Student: The target is a JAB domain-containing protein from Enterobacterales, possibly just one domain of it.

Its sequence is: MTDPLHGSIATTTVYPREIARQALNLNAAAIICSHNHPSGNAELSTQDKSITLRIQKVMELIEVRLVDHIVVGGGQTVSFAERGWL

The starting minibinder, 93 residues long, is: DSSDENKLYFFVAPVPDVNLSAKDRRKLYKGFNKELKRLQREDGSIIKSIKKAFIKFYKDLRKLLKKSGRLTKEKRKQIDNAIKSFKKLLAKQ

This is the structural model for those sequences.
């Protein structure tokens, strides 16, 4: 029941409420989110930006700090915080 | 081997409530990325690679906090528990 990978959604929408539930189950004061792009391209998409903003808003409401969101693809990573998007 | 690589996986990783400088974050992410690249060259699954990269991240975070005198008993326990959790997830595969 504490398997964070079981919440992964292949090609479908990632729900901010599921992220919040995992953060609360982990009793976390702060989290880092990460996801892969199946295409293997780590460049940030418009969809990545939109979901990250929604996650950030939900995390603020439950007083969990979203430290960063890291996108993984093709052995590369891109950080939202380093890009100035967080 | 290819079925896992064609799916989107989302990870939520707990982090102790500490203030990390931009330099500290860059160092931690560099270690994460280096481990991820190494494992991709070894033909590992993307999921296993990300899990192992987070384990490296936590080990590096523990060292960084210890060196700087910021590693309390509570934070060490949080980090150790996170490492155990990711190791459990690897063993289940």
């Amino acid at each position: 029941m504490t398997d964070p990978l079981h919440g992964s959604i292949a090609t479908t929408t990632v729900y901010p409420r599921e992220i919040a539930r995992q953060a609360l189950n982990l009793n976390a004061a702060a989290i880092i989110c990460s996801h892969n792009h199946p295409s293997g391209n780590a460049e940030l998409s418009t969809q990545d930006k939109s979901i990250t903003l929604r996650i950030q808003k939900v995390m603020e409401l439950i007083e969990v700090r979203l430290v960063d969101h890291i996108v993984v693809g093709g052995g590369q990573t891109v950080s939202f915080a380093e890009r100035g998007w967080l | 081997d290819s079925s896992d690589e064609n799916k989107l996986y989302f990870f939520v990783a707990p982090v102790p409530d500490v203030n990390l400088s931009a330099k500290d974050r860059r160092k931690l992410y560099k270690g994460f990325n280096k481990e991820l690249k190494r494992l991709q060259r070894e033909d590992g699954s993307i999921i296993k690679s990300i899990k192992k990269a987070f384990i490296k991240f936590y080990k590096d975070l523990r060292k960084l906090l210890k060196k700087s005198g910021r590693l309390t008993k509570e934070k060490r326990k949080q980090i150790d528990n996170a490492i155990k959790s990711f190791k459990k997830l690897l063993a289940k595969q």

What site does it cover?

Tutor: A binder strand pairs with the target strand around Ile32 to Asn36, while binder helices cover the neighbouring sheet near Ile70, Val72 and Thr77. All structures and binding changes here are computed predictions, not experimental observations. Each design makes swaps in the incumbent, the best binder so far.

Student: Binder Leu8 touches target His35 and Pro38, and strand residue Phe10 nestles among target Val14, Ile19, Cys33, His35, Ile55 and His69. What happens with Leu8 to Glu and Phe10 to Arg?

Tutor: Binding is predicted to stay about level, so the start remains the incumbent. Glu8 keeps target Pro38. Arg10 leaves much of the pocket but touches target Val14 and hydrogen-bonds to His35, which may compensate.

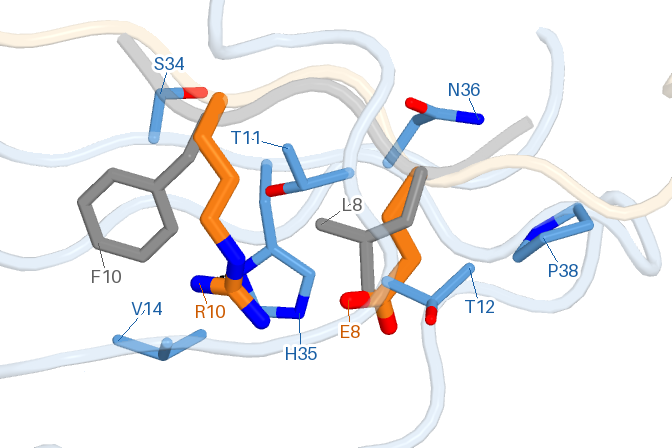
Phe10 to Arg and Leu8 to Glu near target Val14, His35 and Pro38, with old side chains gray, new ones orange and target residues blue. Throughout, dashed lines are the polar contacts of just the one model drawn; a bond that most other predictions lack is treated as absent in the text.

Student: In the binder's second helix, Ile47 meets target Leu5, and Phe54 meets target Ile32 and Ser34. Is Ile47 to Met with Phe54 to Ile worth pursuing?

Tutor: No, predicted binding is far worse. No reliable bound arrangement emerges, so contacts cannot explain it. Losing the broad aromatic cover over the target strand is one possibility.

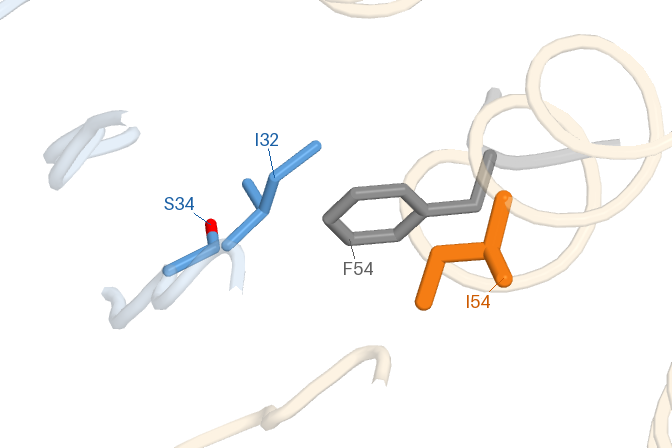
Phe54 to Ile beside target Ile32 and Ser34.

Student: Pro14 ends the binder strand against target Leu26, and Lys37, in the first helix, grazes target Gly75. With Pro14 to Leu and Lys37 to Arg, does the binder hold on as well?

Tutor: Yes, about as well in the prediction, and the incumbent stays. The binder shifts, with Leu14 adding target Gln22, Ala23 and a backbone hydrogen bond to Gly7. Arg37 forms a salt bridge with target Glu82. Losses elsewhere, including binder Phe10 against target Ile19, may cancel these gains.

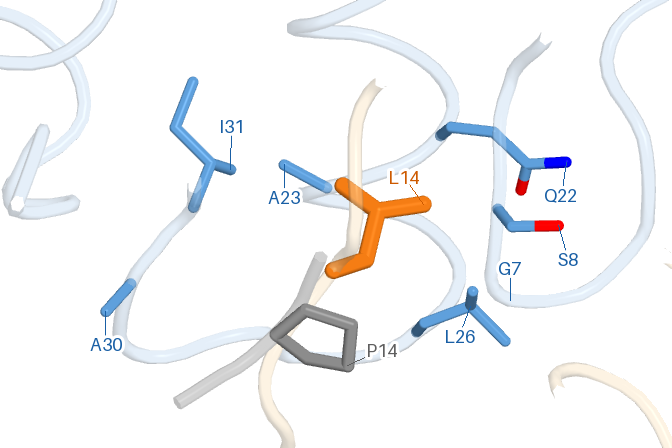
Pro14 to Leu among target Gly7, Gln22, Ala23 and Leu26.

Student: Binder loop residue Lys7 makes a backbone hydrogen bond to target Asn36, and strand residue Val12 rests on target Ile19, Gln22 and Ile31. Do Lys7 to Asn and Val12 to Thr reduce affinity?

Tutor: Yes, predicted affinity drops sharply. Asn7 keeps the bond, but the binder shifts and Thr12 retains only target Ile31. Threonine replaces a methyl with a hydroxyl, probably a poor match for this greasy patch.

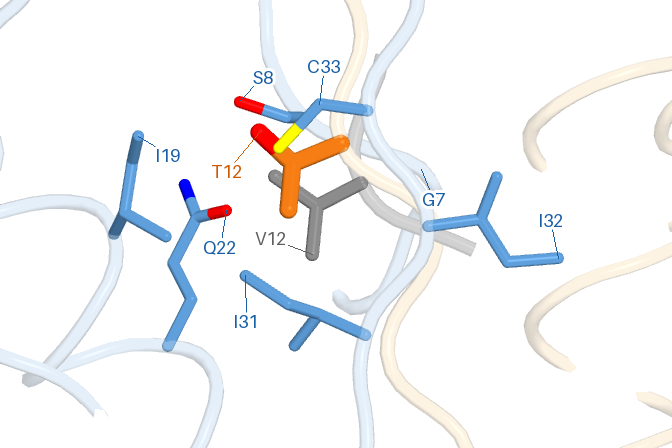
Val12 to Thr near target Ile19, Gln22 and Ile31.

Student: Binder Tyr9 pairs its backbone with target Asn36. Tyr29, in the binder's first helix, hydrogen-bonds to target Asp68 and touches Ile70 and Ser79. True or false: Tyr9 to Leu with Tyr29 to Phe would outperform the incumbent.

Tutor: False, it is expected to underperform badly. Leu9 still bonds to target Asn36 but loses the backbone pairing. Phe29 gains target Ile32 but, lacking a hydroxyl, gives up the Asp68 bond. Either loss could matter.

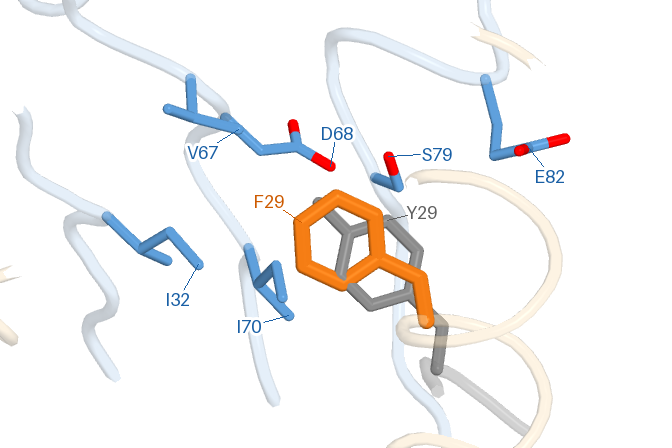
Tyr29 to Phe near target Ile32, Asp68, Ile70 and Ser79.

Student: Binder Phe10 occupies its pocket, while Ala82, in the third helix, has no lasting target contact. What happens with Phe10 to Trp and Ala82 to Gly?

Tutor: Predicted binding improves, and both swaps enter the new incumbent. Trp10 keeps the pocket contacts, reaches target Ile51 and forms a backbone hydrogen bond with target Leu5. Gly82 stays off the interface. The larger ring plausibly fills the pocket better, though its effect isn't isolated.

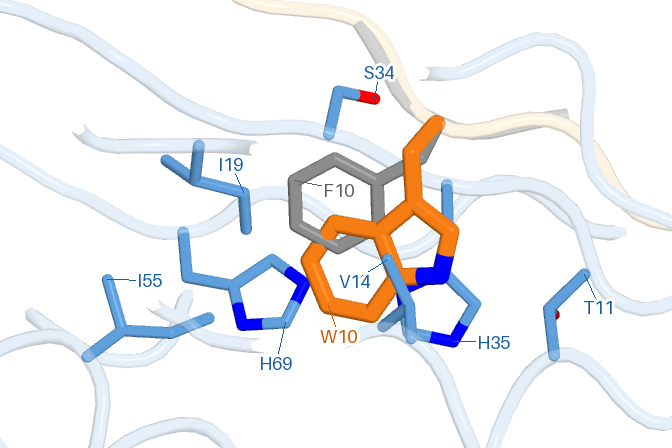
Phe10 to Trp among target Val14, Ile19, His35, Ile55 and His69.

Student: Now binder Trp10 fills that pocket and Lys37 leans on target Gly75. Is Trp10 to Val with Lys37 to Asn worth pursuing?

Tutor: No, it is predicted to bind far worse. Val10 touches only target Val14, and Asn37 scarcely reaches target Gly75. Valine is hydrophobic, but probably too short for this pocket.

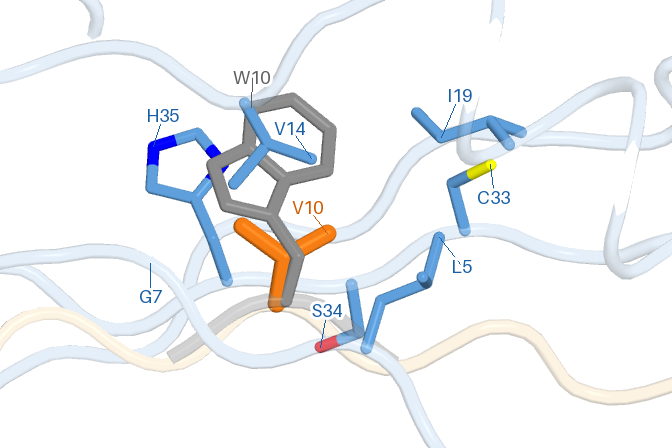
Trp10 to Val near target Val14, Ile19, Cys33 and His35.

Student: Binder Tyr9 touches target His6 as well as Asn36, and Val12 sits on target Ile19, Gln22 and Ile31. Does the grip survive Tyr9 to Leu and Val12 to Gln?

Tutor: No, the modelled hold is much weaker. Leu9 keeps its backbone bonds but loses target His6. Gln12 hydrogen-bonds to the backbone of target Ile19 and loses Gln22. That bond may not repay the cost of burying a polar amide.

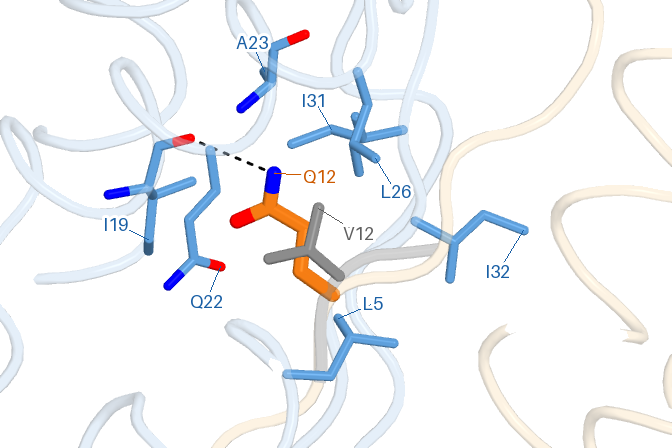
Val12 to Gln beside target Ile19, Gln22 and Ile31.

Student: Binder loop residue Val15 lies against target Ala30, Ile31 and Ile32, and Leu36, in the first helix, against target Val72 and Gly75. Do Val15 to Met and Leu36 to Ser reduce affinity?

Tutor: Yes, computed affinity falls. Met15 keeps its neighbours and adds target Val67, but Ser36 only skims the surface. The lost hydrophobic packing under the helix may outweigh anything methionine adds.

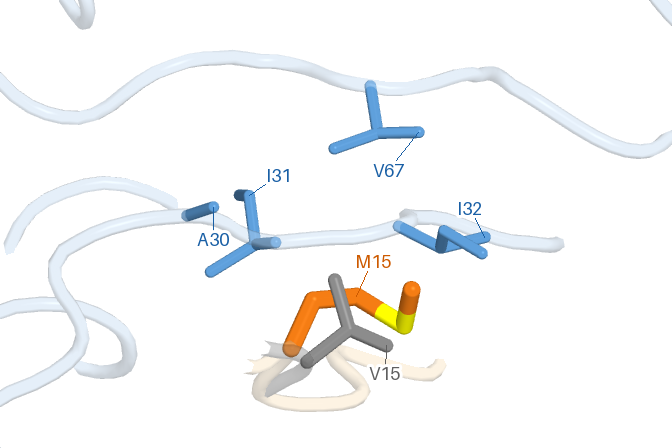
Val15 to Met near target Ala30, Ile31, Ile32 and Val67.

Student: Phe57, in the binder's second helix, contacts target Ile32, and Leu89, in the third, just brushes target Asp3. True or false: Phe57 to His with Leu89 to Gln would outperform the incumbent.

Tutor: True, it is predicted to bind better, and both swaps carry forward. His57 keeps target Ile32, and Gln89 settles against target Pro4. Elsewhere, binder Arg26 gains a salt bridge to target Glu82, and binder Tyr29 trades target Asp68 for hydrogen bonds with Thr77. The benefit may be partly indirect, and neither swap can claim it alone.

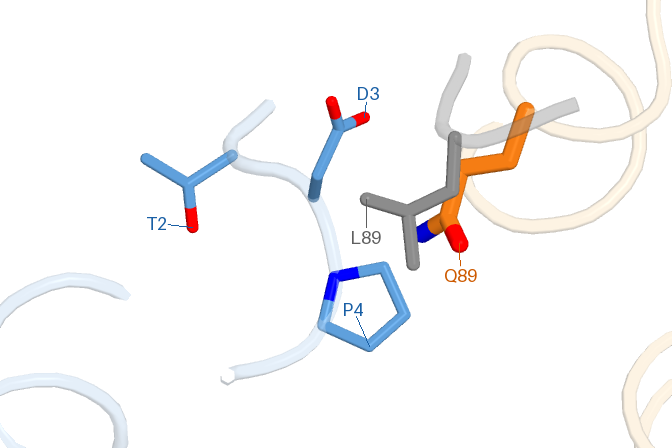
Leu89 to Gln beside target Thr2, Asp3 and Pro4.

Student: Binder loop residue Asn6 hardly meets target Pro38, while Ile50, in the second helix, rests on target Val72. What happens with Asn6 to Asp and Ile50 to Val?

Tutor: Expected binding stays about level, so the incumbent stands. Asp6 remains peripheral and Val50 still reaches target Val72, which may be why the trimming is tolerated.

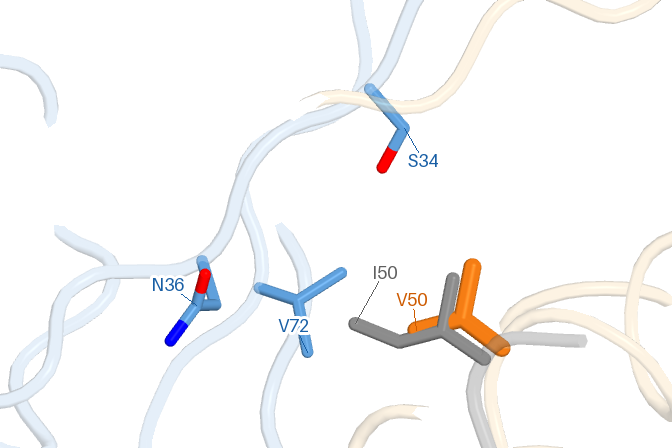
Ile50 to Val near target Ser34, Asn36 and Val72.

Student: Binder Trp10 spans the pocket from target Leu5 to Ile51 and His69, and Gln89 touches target Pro4. Is Trp10 to Asp with Gln89 to Met worth pursuing?

Tutor: No, modelled binding is far worse. Asp10 touches only target Ile19, while Met89 moves to target Leu5. A short, charged side chain probably leaves the pocket empty and is costly to take out of water.

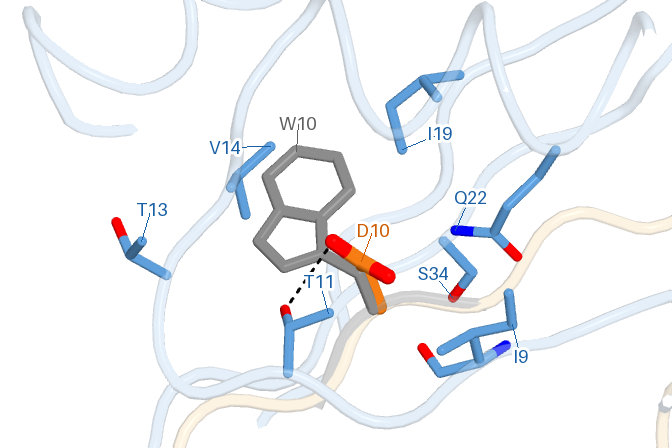
Trp10 to Asp near target Thr11, Val14 and Ile19.

Student: Besides Trp10 in its pocket, the binder's first helix sets Gln40 against target Gly74 and Gly75. With Trp10 to Ile and Gln40 to Arg, does it hold on as well?

Tutor: No, it is predicted to hold less well. Arg40 keeps the same neighbours. Ile10 touches target Ile9, Val14 and Ile19 but misses His35, Ile51, Ile55 and His69, again suggesting that reach matters.

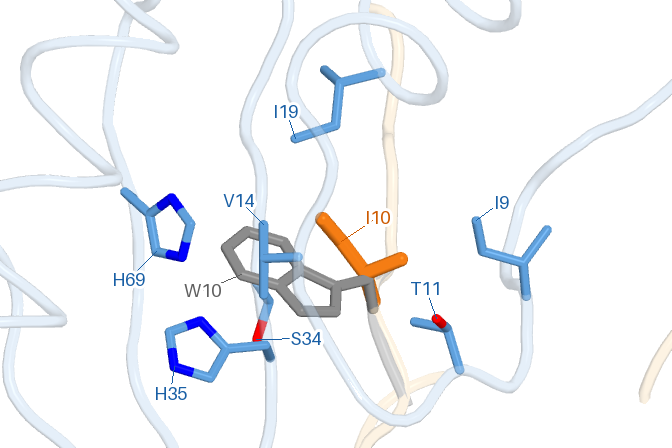
Trp10 to Ile among target Ile9, Val14, Ile19 and His35.

Student: Binder Val12 still meets target Ile19, Gln22 and Ile31, and Phe32, in the first helix, covers target Ile70 and Thr77. Do Val12 to Thr and Phe32 to Val reduce affinity?

Tutor: Yes, the predicted loss is large. Thr12 hydrogen-bonds to target Gln22 but loses Ile19, and Val32 makes no stable contact. Binder Arg26 also loses its salt bridge. Poorer packing by both strand and helix is the likely cause.

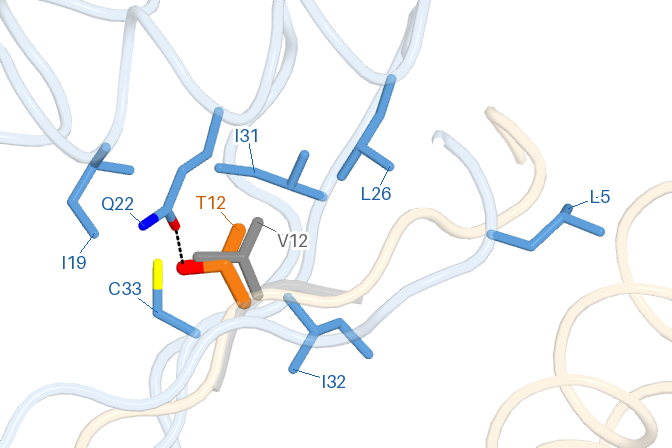
Val12 to Thr among target Ile19, Gln22, Leu26 and Ile31.

Student: Binder loop residue Asp17 touches target Ala29 and Ala30 and forms a salt bridge with Arg65, while binder Lys37 grazes target Gly75. True or false: Asp17 to Tyr with Lys37 to Glu would outperform the incumbent.

Tutor: False, the prediction is roughly a tie, and the incumbent stays. Tyr17 lies against target Ala29 and Arg65, and binder Asn19 gains a hydrogen bond to that arginine, perhaps replacing the salt bridge. Glu37 remains at the fringe.

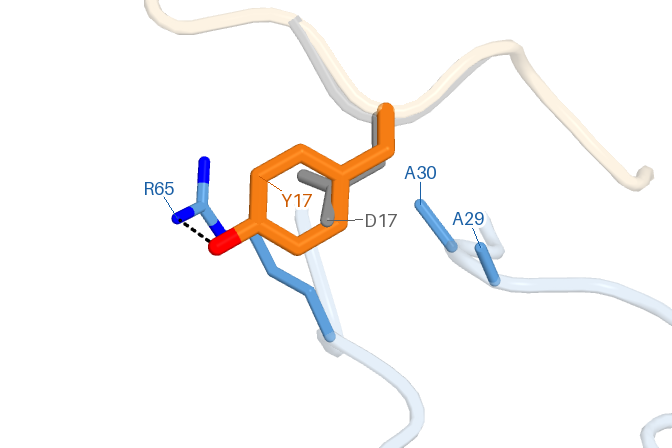
Asp17 to Tyr beside target Ala29, Ala30 and Arg65.

Student: Binder strand residue Phe11 touches target Pro4 and Ser34 and pairs with the latter's backbone. Binder Pro16, in the following loop, only brushes target Ala30. What happens with Phe11 to Glu and Pro16 to Leu?

Tutor: Predicted binding deteriorates greatly. The binder cannot be placed reliably, so there are no contacts to interpret. A charge replacing the ring could disrupt packing, or losing proline could loosen the loop.

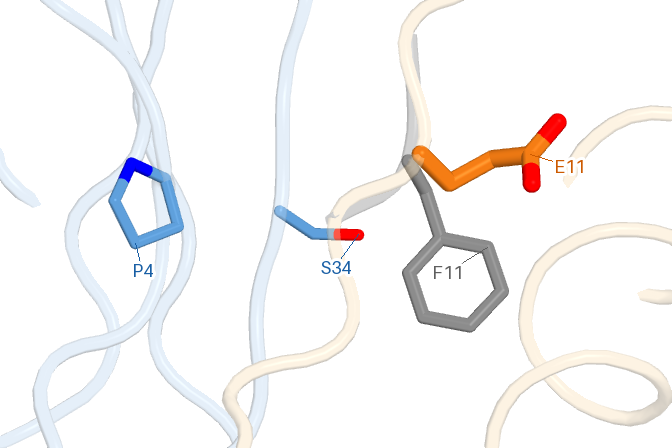
Phe11 to Glu near target Pro4 and Ser34.

Student: Binder Leu8, just before the strand, now touches target Thr11, Thr12, His35 and Pro38, and Phe32 covers target Ile70 and Thr77. Is Leu8 to Glu with Phe32 to Trp worth pursuing?

Tutor: No, it is expected to bind worse. Glu8 keeps only target His35 and Pro38, and Trp32 only target Ile70. Binder Tyr29 and Gln40 lose some packing too. Since Glu8 also appears in an earlier tie, the bulkier ring may be disturbing the helix, but that comparison involves other changes.

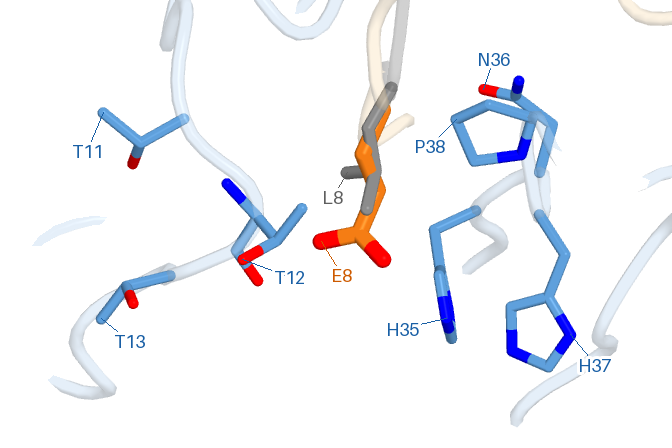
Leu8 to Glu near target Thr11, Thr12, His35 and Pro38.

Student: Which design is best overall?

Tutor: The incumbent carrying Phe10 to Trp, Phe57 to His, Ala82 to Gly and Leu89 to Gln. It is predicted to bind better than the start, with a confidently modelled interface.

Its sequence is: DSSDENKLYWFVAPVPDVNLSAKDRRKLYKGFNKELKRLQREDGSIIKSIKKAFIKHYKDLRKLLKKSGRLTKEKRKQIDNGIKSFKKQLAKQ

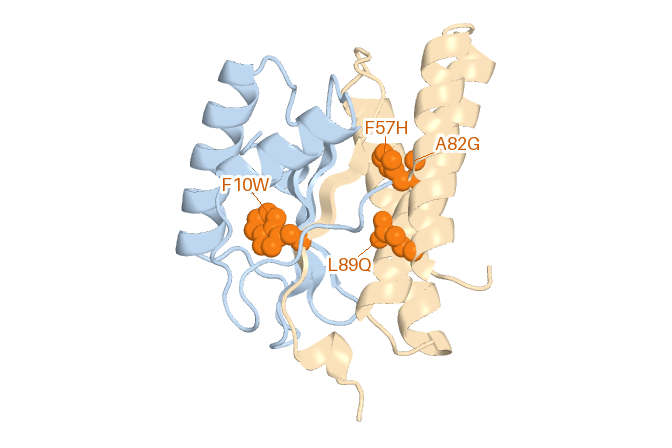
The whole final complex, with the target pale blue, the binder pale orange and side chains that differ from the start as orange spheres.

Student: So what does this target want from a binder?

Tutor: The predictions favor a binder strand that pairs along target Ala30 to Asn36 and puts a large aromatic, preferably Trp10, into the pocket lined by target Val14, His35, Ile51 and Ile55. Around that anchor, they favor aromatic Tyr9 and Phe11 and a compact, nonpolar Val12. On the binder's helices, they favor hydrophobic cover from Phe32, Leu36 and Phe54, hydrogen bonding from Tyr29, a positive Arg26 near target Glu82, and His57 together with Gln89.

Binder positions 6, 14, 17, 37 and 50 appear more forgiving. The predictions argue against short side chains at 10, although long arginine is tolerated in place of phenylalanine, and against polar ones at 12, a negative charge at 11, or shrinking 32, 36 or 54. Because the swaps come in pairs, each preference at a single position remains an inference.